The site considered here, on a putative nickel-responsive regulator from the TACK group, poses a problem of mixed chemistry. Its helices, strands and loops set aromatic and aliphatic side chains among acidic and basic ones, so a binder must cover nonpolar surface without stranding charges. All structures and binding effects described here are predicted by computation, and none is measured.

Target sequence: MTEGVVRTGISLPANLLREFDELIRARGYKNRSKAISDALVHYISEYRWEMAEKEVVGVISLVYDRETRGVSDALTELEHSYSRNIISTLHVHITEDRCLEVIVARGYASDINRLAGRLMSQRGVVQLKLLTT

Starting antibody Fv: VH: DVQLQESGPSLVKPSQTLSLTCSVTGDSVSKKGWSWIRKFPGNRLEYMGYVSRWGQRYYNPSLKSRISITRDTSKNQYYLDLNSVTTEDTATYYCANRILEYWGQGTLVTVSA VL: DIVLTQSPATLSVTPGNSVSLSCRASQSISLYLHWYQQKSHESPRLLIKYAAARLSGIPSRFSGSGSGTDFTLSINSVETEDFGMYFCQQSYELPWTFGGGTKLEIK

A model of the two together, with the target as the first chain:
């Protein structure tokens, strides 16, 4: 498990840190590291919450080895499960062994990112790029 | 802030269509995604589906052939239609924003002969 | 579908004591786990998003932890207003699913 702690140093404006320390003491924090961690969790969560409502158009460009057993079927199955998001696809033979597939998708950014991640994780996919608006 | 209110019949006969309305105040139906959720007797919650800002729909596969979610931006409302109901569709129905932060108060719909 | 298993089903506690509620996912859902409270005749109230981020207005006695498959909601020094149902919900993949709930009741 790498979910232990990482020790690091940071530089902060003195008045900012003083104000933070006063606030966390008033709220009953006894450990500055815990208070900072809670603040970071909140910051990251607000960003993710905002992105969960964001609809985008994305372009997924992936390259795969067409001789990998079952890769075409696996990609097709994943794309079918996201068919509500897929506007169009383009399939191009680059070489005898390599194919390019370009997928234009729309929907929630989290769904498009998840589709891209699942495609990238398939055996035989050697490269994937995602561009969103 | 944002308030959601479900409305519709409290009693529906088997084989009929259950139709519910969610009225939204404090936000625009056209600018957000919106969900329907139901809670069965015995406290089991089921996510039913959504309509997105861009008009895309998602329906839980368990309901795909029977469910429709639509909206009317001029009335600032969105709707649930559930076809061919049975007594197993008896539940409290909730509307909510898509990410399930704001919920309506819920409306109990009983399906009974 | 991703199954969320909550335990215990019922938890009896004397006000002032602390409790922990468990939610286990049938596969990794990273941090995409949210906690709701539902009191009798009320709609669900979101308490914690993304495993650990408490919503504004939620008392600090509520805290969440966990990642992957195992998640915990902790309530330090339970108050009488805390009794009711607690549900976890995953937003990792559609259909989103809920746990079966834990009923928190007075001992």
């Amino acid at each position: 498990m790498t979910e232990g702690v990482v020790r690091t140093g940071i530089s902060l404006p003195a008045n900012l840190l003083r104000e933070f320390d006063e606030l966390i003491r008033a709220r009953g924090y006894k450990n500055r590291s815990k208070a900072i961690s809670d603040a970071l969790v909140h910051y990251i969560s607000e960003y993710r919450w905002e992105m969960a409502e964001k609809e985008v158009v994305g372009v997924i460009s992936l390259v795969y080895d067409r001789e990998t057993r079952g890769v075409s079927d696996a990609l097709t199955e994943l794309e079918h499960s996201y068919s509500r998001n897929i506007i169009s696809t383009l399939h191009v033979h680059i070489t005898e062994d390599r194919c390019l597939e370009v997928i234009v998708a729309r929907g929630y950014a989290s769904d498009i990112n998840r589709l891209a991640g699942r495609l990238m994780s398939q055996r035989g996919v050697v490269q994937l790029k995602l561009l969103t608006t | 802030d944002v308030q959601l209110q479900e409305s519709g019949p409290s009693l529906v006969k088997p084989s009929q269509t259950l139709s519910l309305t969610c009225s939204v105040t404090g936000d625009s139906v056209s600018k957000k995604g919106w969900s329907w959720i139901r809670k069965f007797p015995g406290n089991r919650l089921e996510y039913m589906g959504y309509v997105s800002r861009w008009g895309q729909r998602y329906y839980n596969p368990s309901l795909k052939s029977r469910i429709s979610i639509t909206r009317d931006t001029s009335k600032n409302q969105y709707y649930l239609d559930l076809n061919s109901v049975t007594t197993e569709d008896t539940a409290t129905y909730y509307c909510a924003n898509r990410i399930l932060e704001y919920w309506g108060q819920g409306t109990l719909v009983t399906v009974s002969a | 579908d991703i199954v969320l298993t909550q335990s215990p089903a019922t938890l009896s506690v004397t006000p002032g004591n602390s409790v922990s509620l468990s939610c286990r996912a049938s596969q990794s859902i990273s941090l995409y786990l949210h906690w709701y409270q539902q009191k009798s005749h009320e709609s669900p109230r979101l308490l914690i998003k993304y495993a650990a981020a408490r919503l504004s207005g939620i008392p600090s006695r509520f805290s969440g932890s966990g990642s992957g498959t195992d998640f915990t909601l902790s309530i330090n020094s339970v108050e009488t207003e805390d009794f009711g149902m607690y549900f976890c919900q995953q937003s990792y993949e559609l259909p989103w699913t809920f746990g079966g709930g834990t009923k928190l009741e007075i001992k």

Numbering runs sequentially along each chain rather than following an antibody scheme. Binder residues are marked VH or VL, and unmarked residues belong to the target. Each design is built on, and compared with, the working design, the best so far.

## Design 1: VH 58, VL 34 and 92

Y to S at VH position 58, with H to W at VL 34 and Y to Q at VL 92, is predicted to diminish binding sharply. Originally, VH Y58 rests against R84, VL H34 grazes W49, and the VL Y92 backbone hydrogen-bonds to R114. The variant cannot be placed reliably, so its contacts are unknown and no single substitution can be blamed.

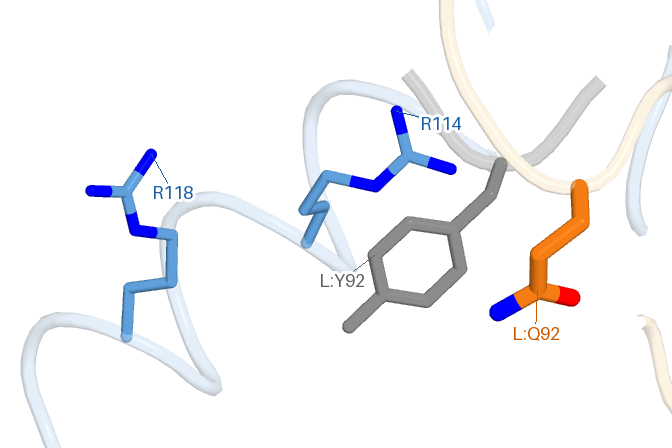
Y to Q at VL 92 beside target R114 and R118, with the old side chain gray, the new one orange and target residues blue. Dashes in these pictures mark polar contacts in a single prediction; a bond that most other predictions lack is treated as absent in the text.

## Design 2: VH 58 and 98, VL 91

Combining Y to F at VH 58, R to I at VH 98 and S to F at VL 91 is expected to reduce affinity greatly. VH R98 lies against Y108, hydrogen-bonds to the A52 backbone and pairs with D111. Isoleucine can make neither polar interaction, a plausible cost, although the variant's structure is too uncertain to tell.

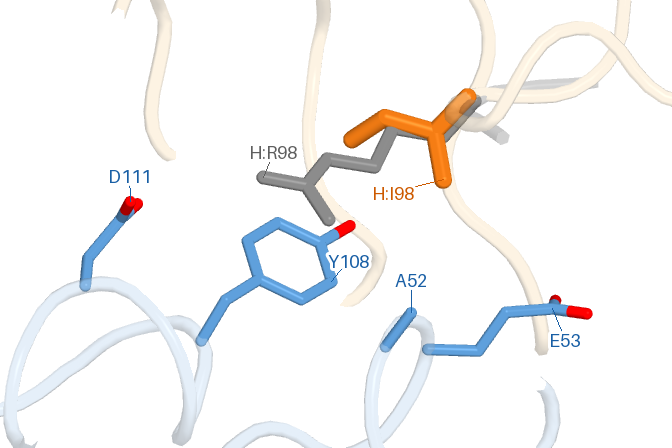
R to I at VH 98, overlaid on the earlier pose, with target A52, E53, Y108 and D111.

## Design 3: VH 50 and 101

Y to S at VH 50 and E to W at VH 101 are together predicted to diminish binding severely. Serine removes a ring that meets Y108, while tryptophan replaces a carboxylate hydrogen-bonded to W49. Either may matter, but no dependable complex emerges.

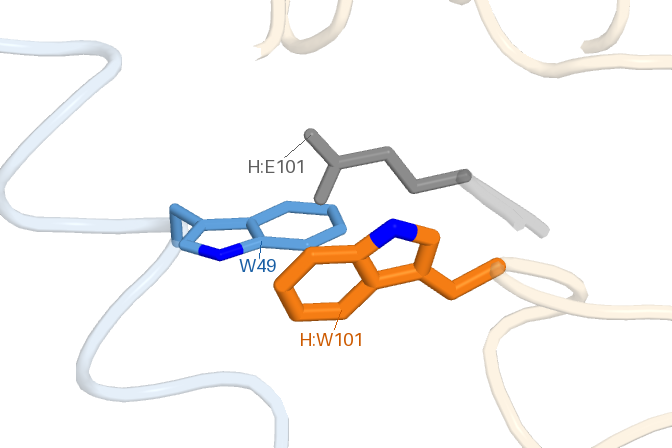
E to W at VH 101, beside target W49.

## Design 4: VH 53 and 54, VL 50

With R to K at VH 53, W to Y at VH 54 and Y to R at VL 50, the substitutions are expected to reduce affinity steeply. VH R53 forms a salt bridge with E55, and VH W54 spans E55, V56, V57 and R106. VL Y50 covers S45, R48 and W49, where arginine could bring like charges together. The new arrangement is unresolved.

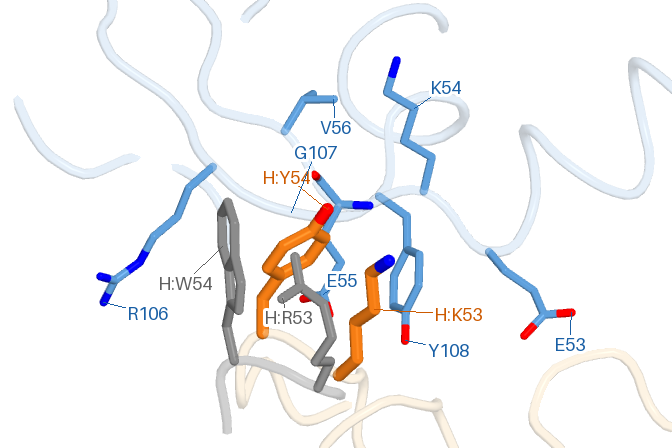
R to K at VH 53 and W to Y at VH 54, overlaid on the earlier pose, with target E53 to V56 and R106 to Y108.

## Design 5: VH 56, 98 and 101

Three VH substitutions, Q to L at 56, R to S at 98 and E to V at 101, are predicted to diminish binding drastically. They remove side chains that hydrogen-bond to the R84 and R106 backbones, pair with D111 and hydrogen-bond to W49, respectively. Without a credible model, these losses cannot be weighed separately.

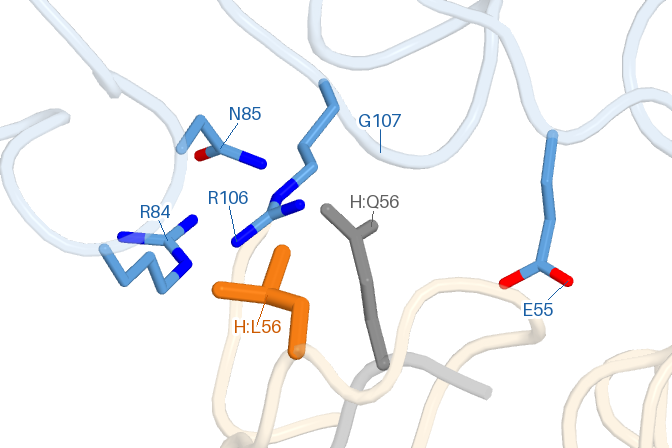
Q to L at VH 56, among target E55, R84, N85, R106 and G107.

## Design 6: VH 50

Y to F at VH position 50 is predicted to leave binding essentially unchanged. Phenylalanine meets Y108 as tyrosine does, suggesting that the hydroxyl is dispensable here, and VL Y92 gains side-on contact with R114. The starting sequence remains the working design.

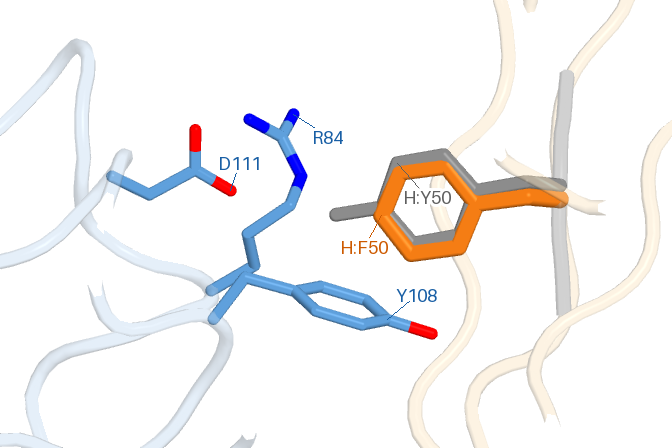
Y to F at VH 50, with target R84, Y108 and D111.

## Design 7: VH 50 and 58

Pairing Y to G at VH 50 with Y to S at VH 58 is expected to reduce affinity substantially. The rings that meet Y108 and R84 both disappear, and the variant has no trustworthy placement. Lost aromatic surface is a likely cause.

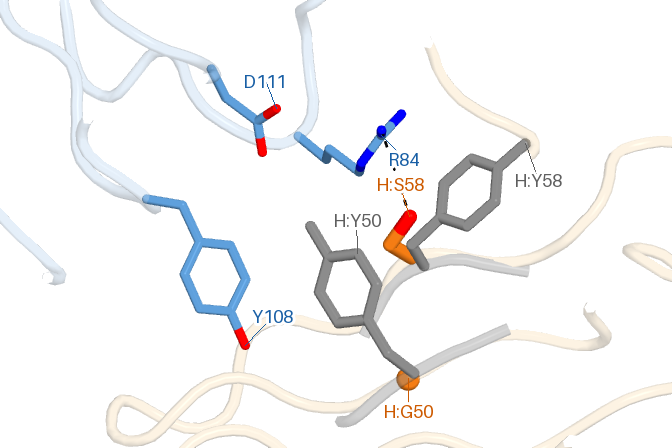
Y to G at VH 50 and Y to S at VH 58, with target R84, Y108 and D111.

## Design 8: VH 56

Q to V at VH position 56 is predicted to boost binding. Valine gives up glutamine's hydrogen bonds to the target backbone but nestles against both R84 and R106, while VL E93 gains a salt bridge to R114. A compact hydrophobic group may suit the aliphatic stems of the arginines it touches. This becomes the working design.

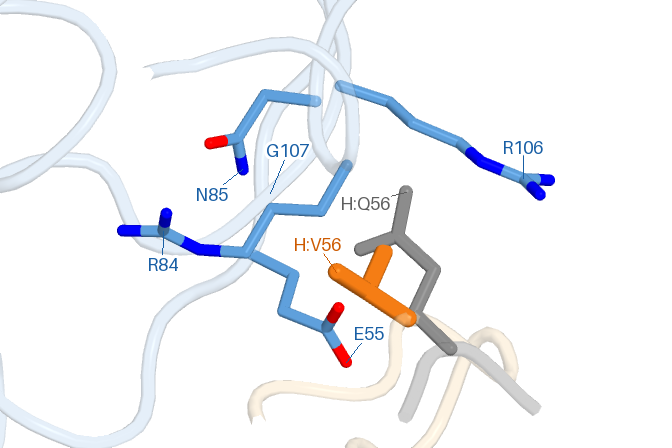
Q to V at VH 56, among target E55, R84, N85, R106 and G107.

## Design 9: VH 33, 53 and 99

In VH, G to D at 33, R to H at 53 and I to T at 99 are jointly expected to reduce affinity heavily. VH G33 sits near E53 and Y108, so aspartate might crowd the site or repel the glutamate. Threonine offers less nonpolar surface than VH I99 presents to W49 and E53. Both explanations lack a reliable structure.

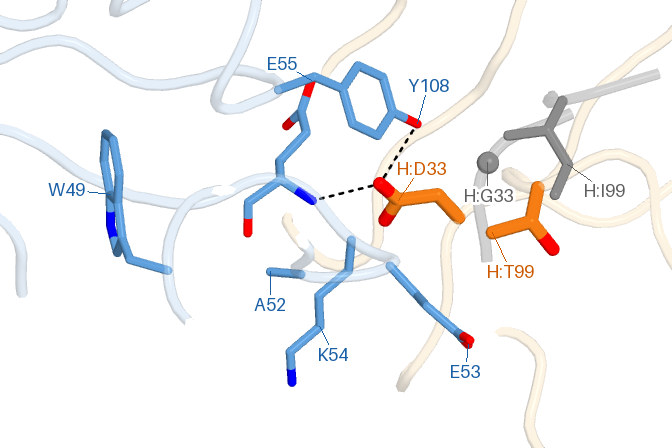
G to D at VH 33 and I to T at VH 99, with target W49, A52 to E55 and Y108.

## Design 10: VL 31, 34 and 93

The VL substitutions L to V at 31, H to D at 34 and E to R at 93 are predicted to diminish binding profoundly. The first two positions only brush R48 and W49, whereas VL E93 pairs with R114. Reversing that charge could create repulsion, though the variant's contacts remain undetermined.

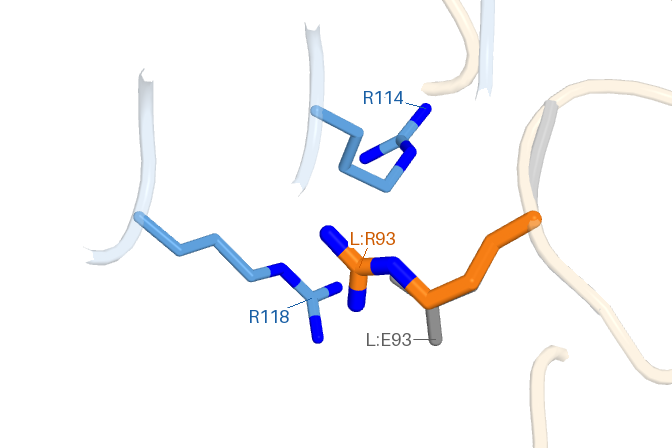
E to R at VL 93, overlaid on the earlier pose, with target R114 and R118.

## Design 11: VH 53 and 99

R to Q at VH 53, together with I to P at VH 99, is expected to enhance affinity. Glutamine keeps the backbone hydrogen bond to E55, and proline touches W49 and E53 as isoleucine does. These unchanged contacts do not explain the gain, though proline might stiffen the loop. Both substitutions enter the working design.

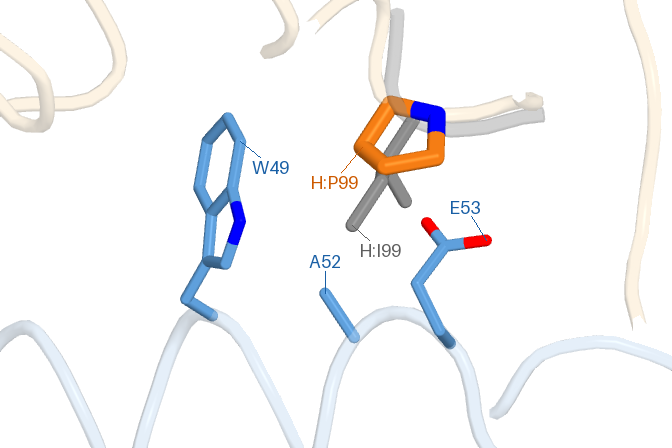
I to P at VH 99, with target W49, A52 and E53.

## Design 12: VH 54 and 56

Introducing W to M at VH 54 and V to L at VH 56 is predicted to diminish binding. Methionine retains E55 and R106 as neighbours but loses tryptophan's reach to V56 and V57 and its backbone hydrogen bond to R106. Leucine keeps R106 but loses R84. Thinner coverage probably outweighs a new contact between VL E93 and R114, and the working design stands.

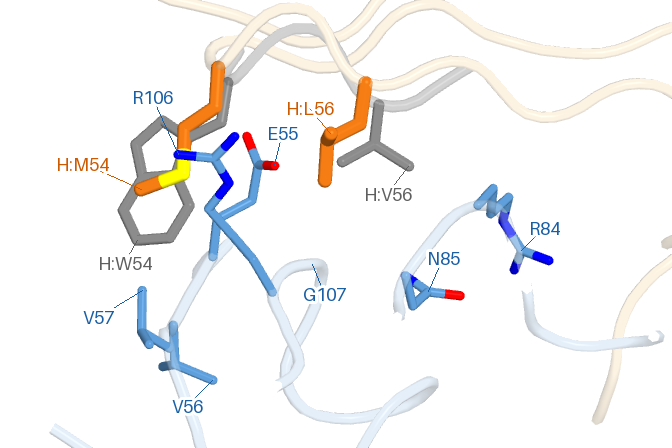
W to M at VH 54 and V to L at VH 56, with target E55 to V57, R84, N85, R106 and G107.

## Design 13: VH 54, VL 31 and 94

W to F at VH 54, L to Q at VL 31 and L to N at VL 94 are expected to reduce affinity by a wide margin. The VL leucines are peripheral, one near R48 and the other near R84 and D111. Suspicion therefore falls on replacing the broad indole, but no convincing complex is available to check this.

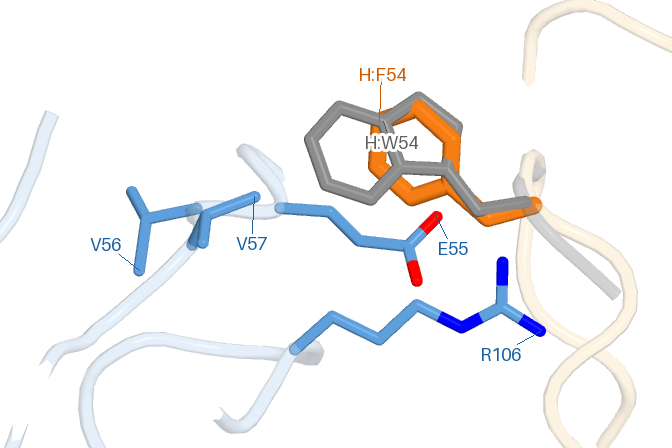
W to F at VH 54, overlaid on the earlier pose, with target E55, V56, V57 and R106.

## Design 14: VL 50, 52 and 53

In VL, Y to L at 50, A to R at 52 and A to G at 53 are collectively predicted to boost binding. Leucine still covers S45, R48 and W49, although tyrosine's hydrogen bond to the R48 backbone is lost. Arginine makes fuller contact with V41 despite approaching the like-charged R48, glycine stays marginal, and VL H34 now settles against W49. Closer fit along this helix may explain the gain, and all three substitutions are kept.

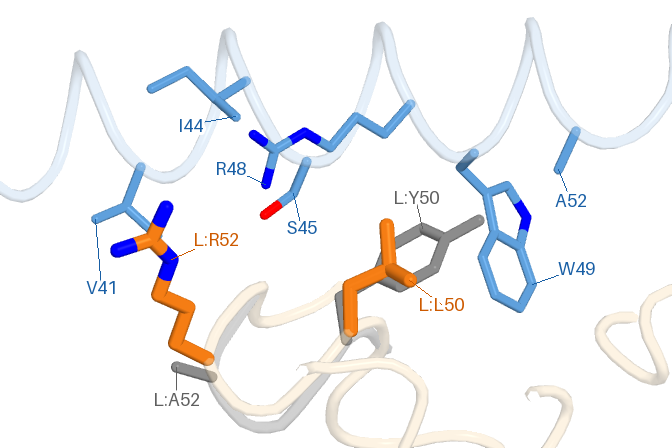
Y to L at VL 50 and A to R at VL 52, with target V41, I44, S45, R48, W49 and A52.

## What the target asks of a binder

Design 14 is the best overall, carrying VH Q53, V56 and P99 with VL L50, R52 and G53. Relative to the start, these substitutions are expected to enhance affinity greatly, and the interface is modelled with confidence.

Final sequence: VH: DVQLQESGPSLVKPSQTLSLTCSVTGDSVSKKGWSWIRKFPGNRLEYMGYVSQWGVRYYNPSLKSRISITRDTSKNQYYLDLNSVTTEDTATYYCANRPLEYWGQGTLVTVSA VL: DIVLTQSPATLSVTPGNSVSLSCRASQSISLYLHWYQQKSHESPRLLIKLARGRLSGIPSRFSGSGSGTDFTLSINSVETEDFGMYFCQQSYELPWTFGGGTKLEIK

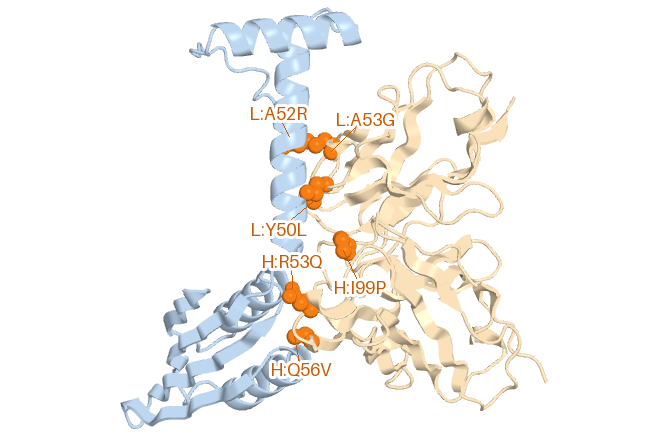
The final complex, with the target pale blue, the binder pale orange and side chains differing from the start as orange spheres.

The predictions favor enclosing W49 with largely nonpolar surface from VH P99 and VL H34, L46, K49 and L50, with VH E101 accepting a hydrogen bond. Around the strands, they favor tryptophan at VH 54, compact valine at VH 56, and rings at VH 50 and 58 facing Y108 and R84. Only the valine's benefit is isolated by a single substitution.

Polar partners complete the modelled interface. VH S52 and the backbone at VH 53 and 54 hold E55, while VL K49 pairs with E46 and VL E93 with R114. VH R98 pairs with E53 in the final model, where VH Y50 hydrogen-bonds to D111. On the evidence of combined substitutions, the predictions argue against shrinking the VH aromatics, removing the charges at VH 98 and 101, or reversing the charge at VL 93.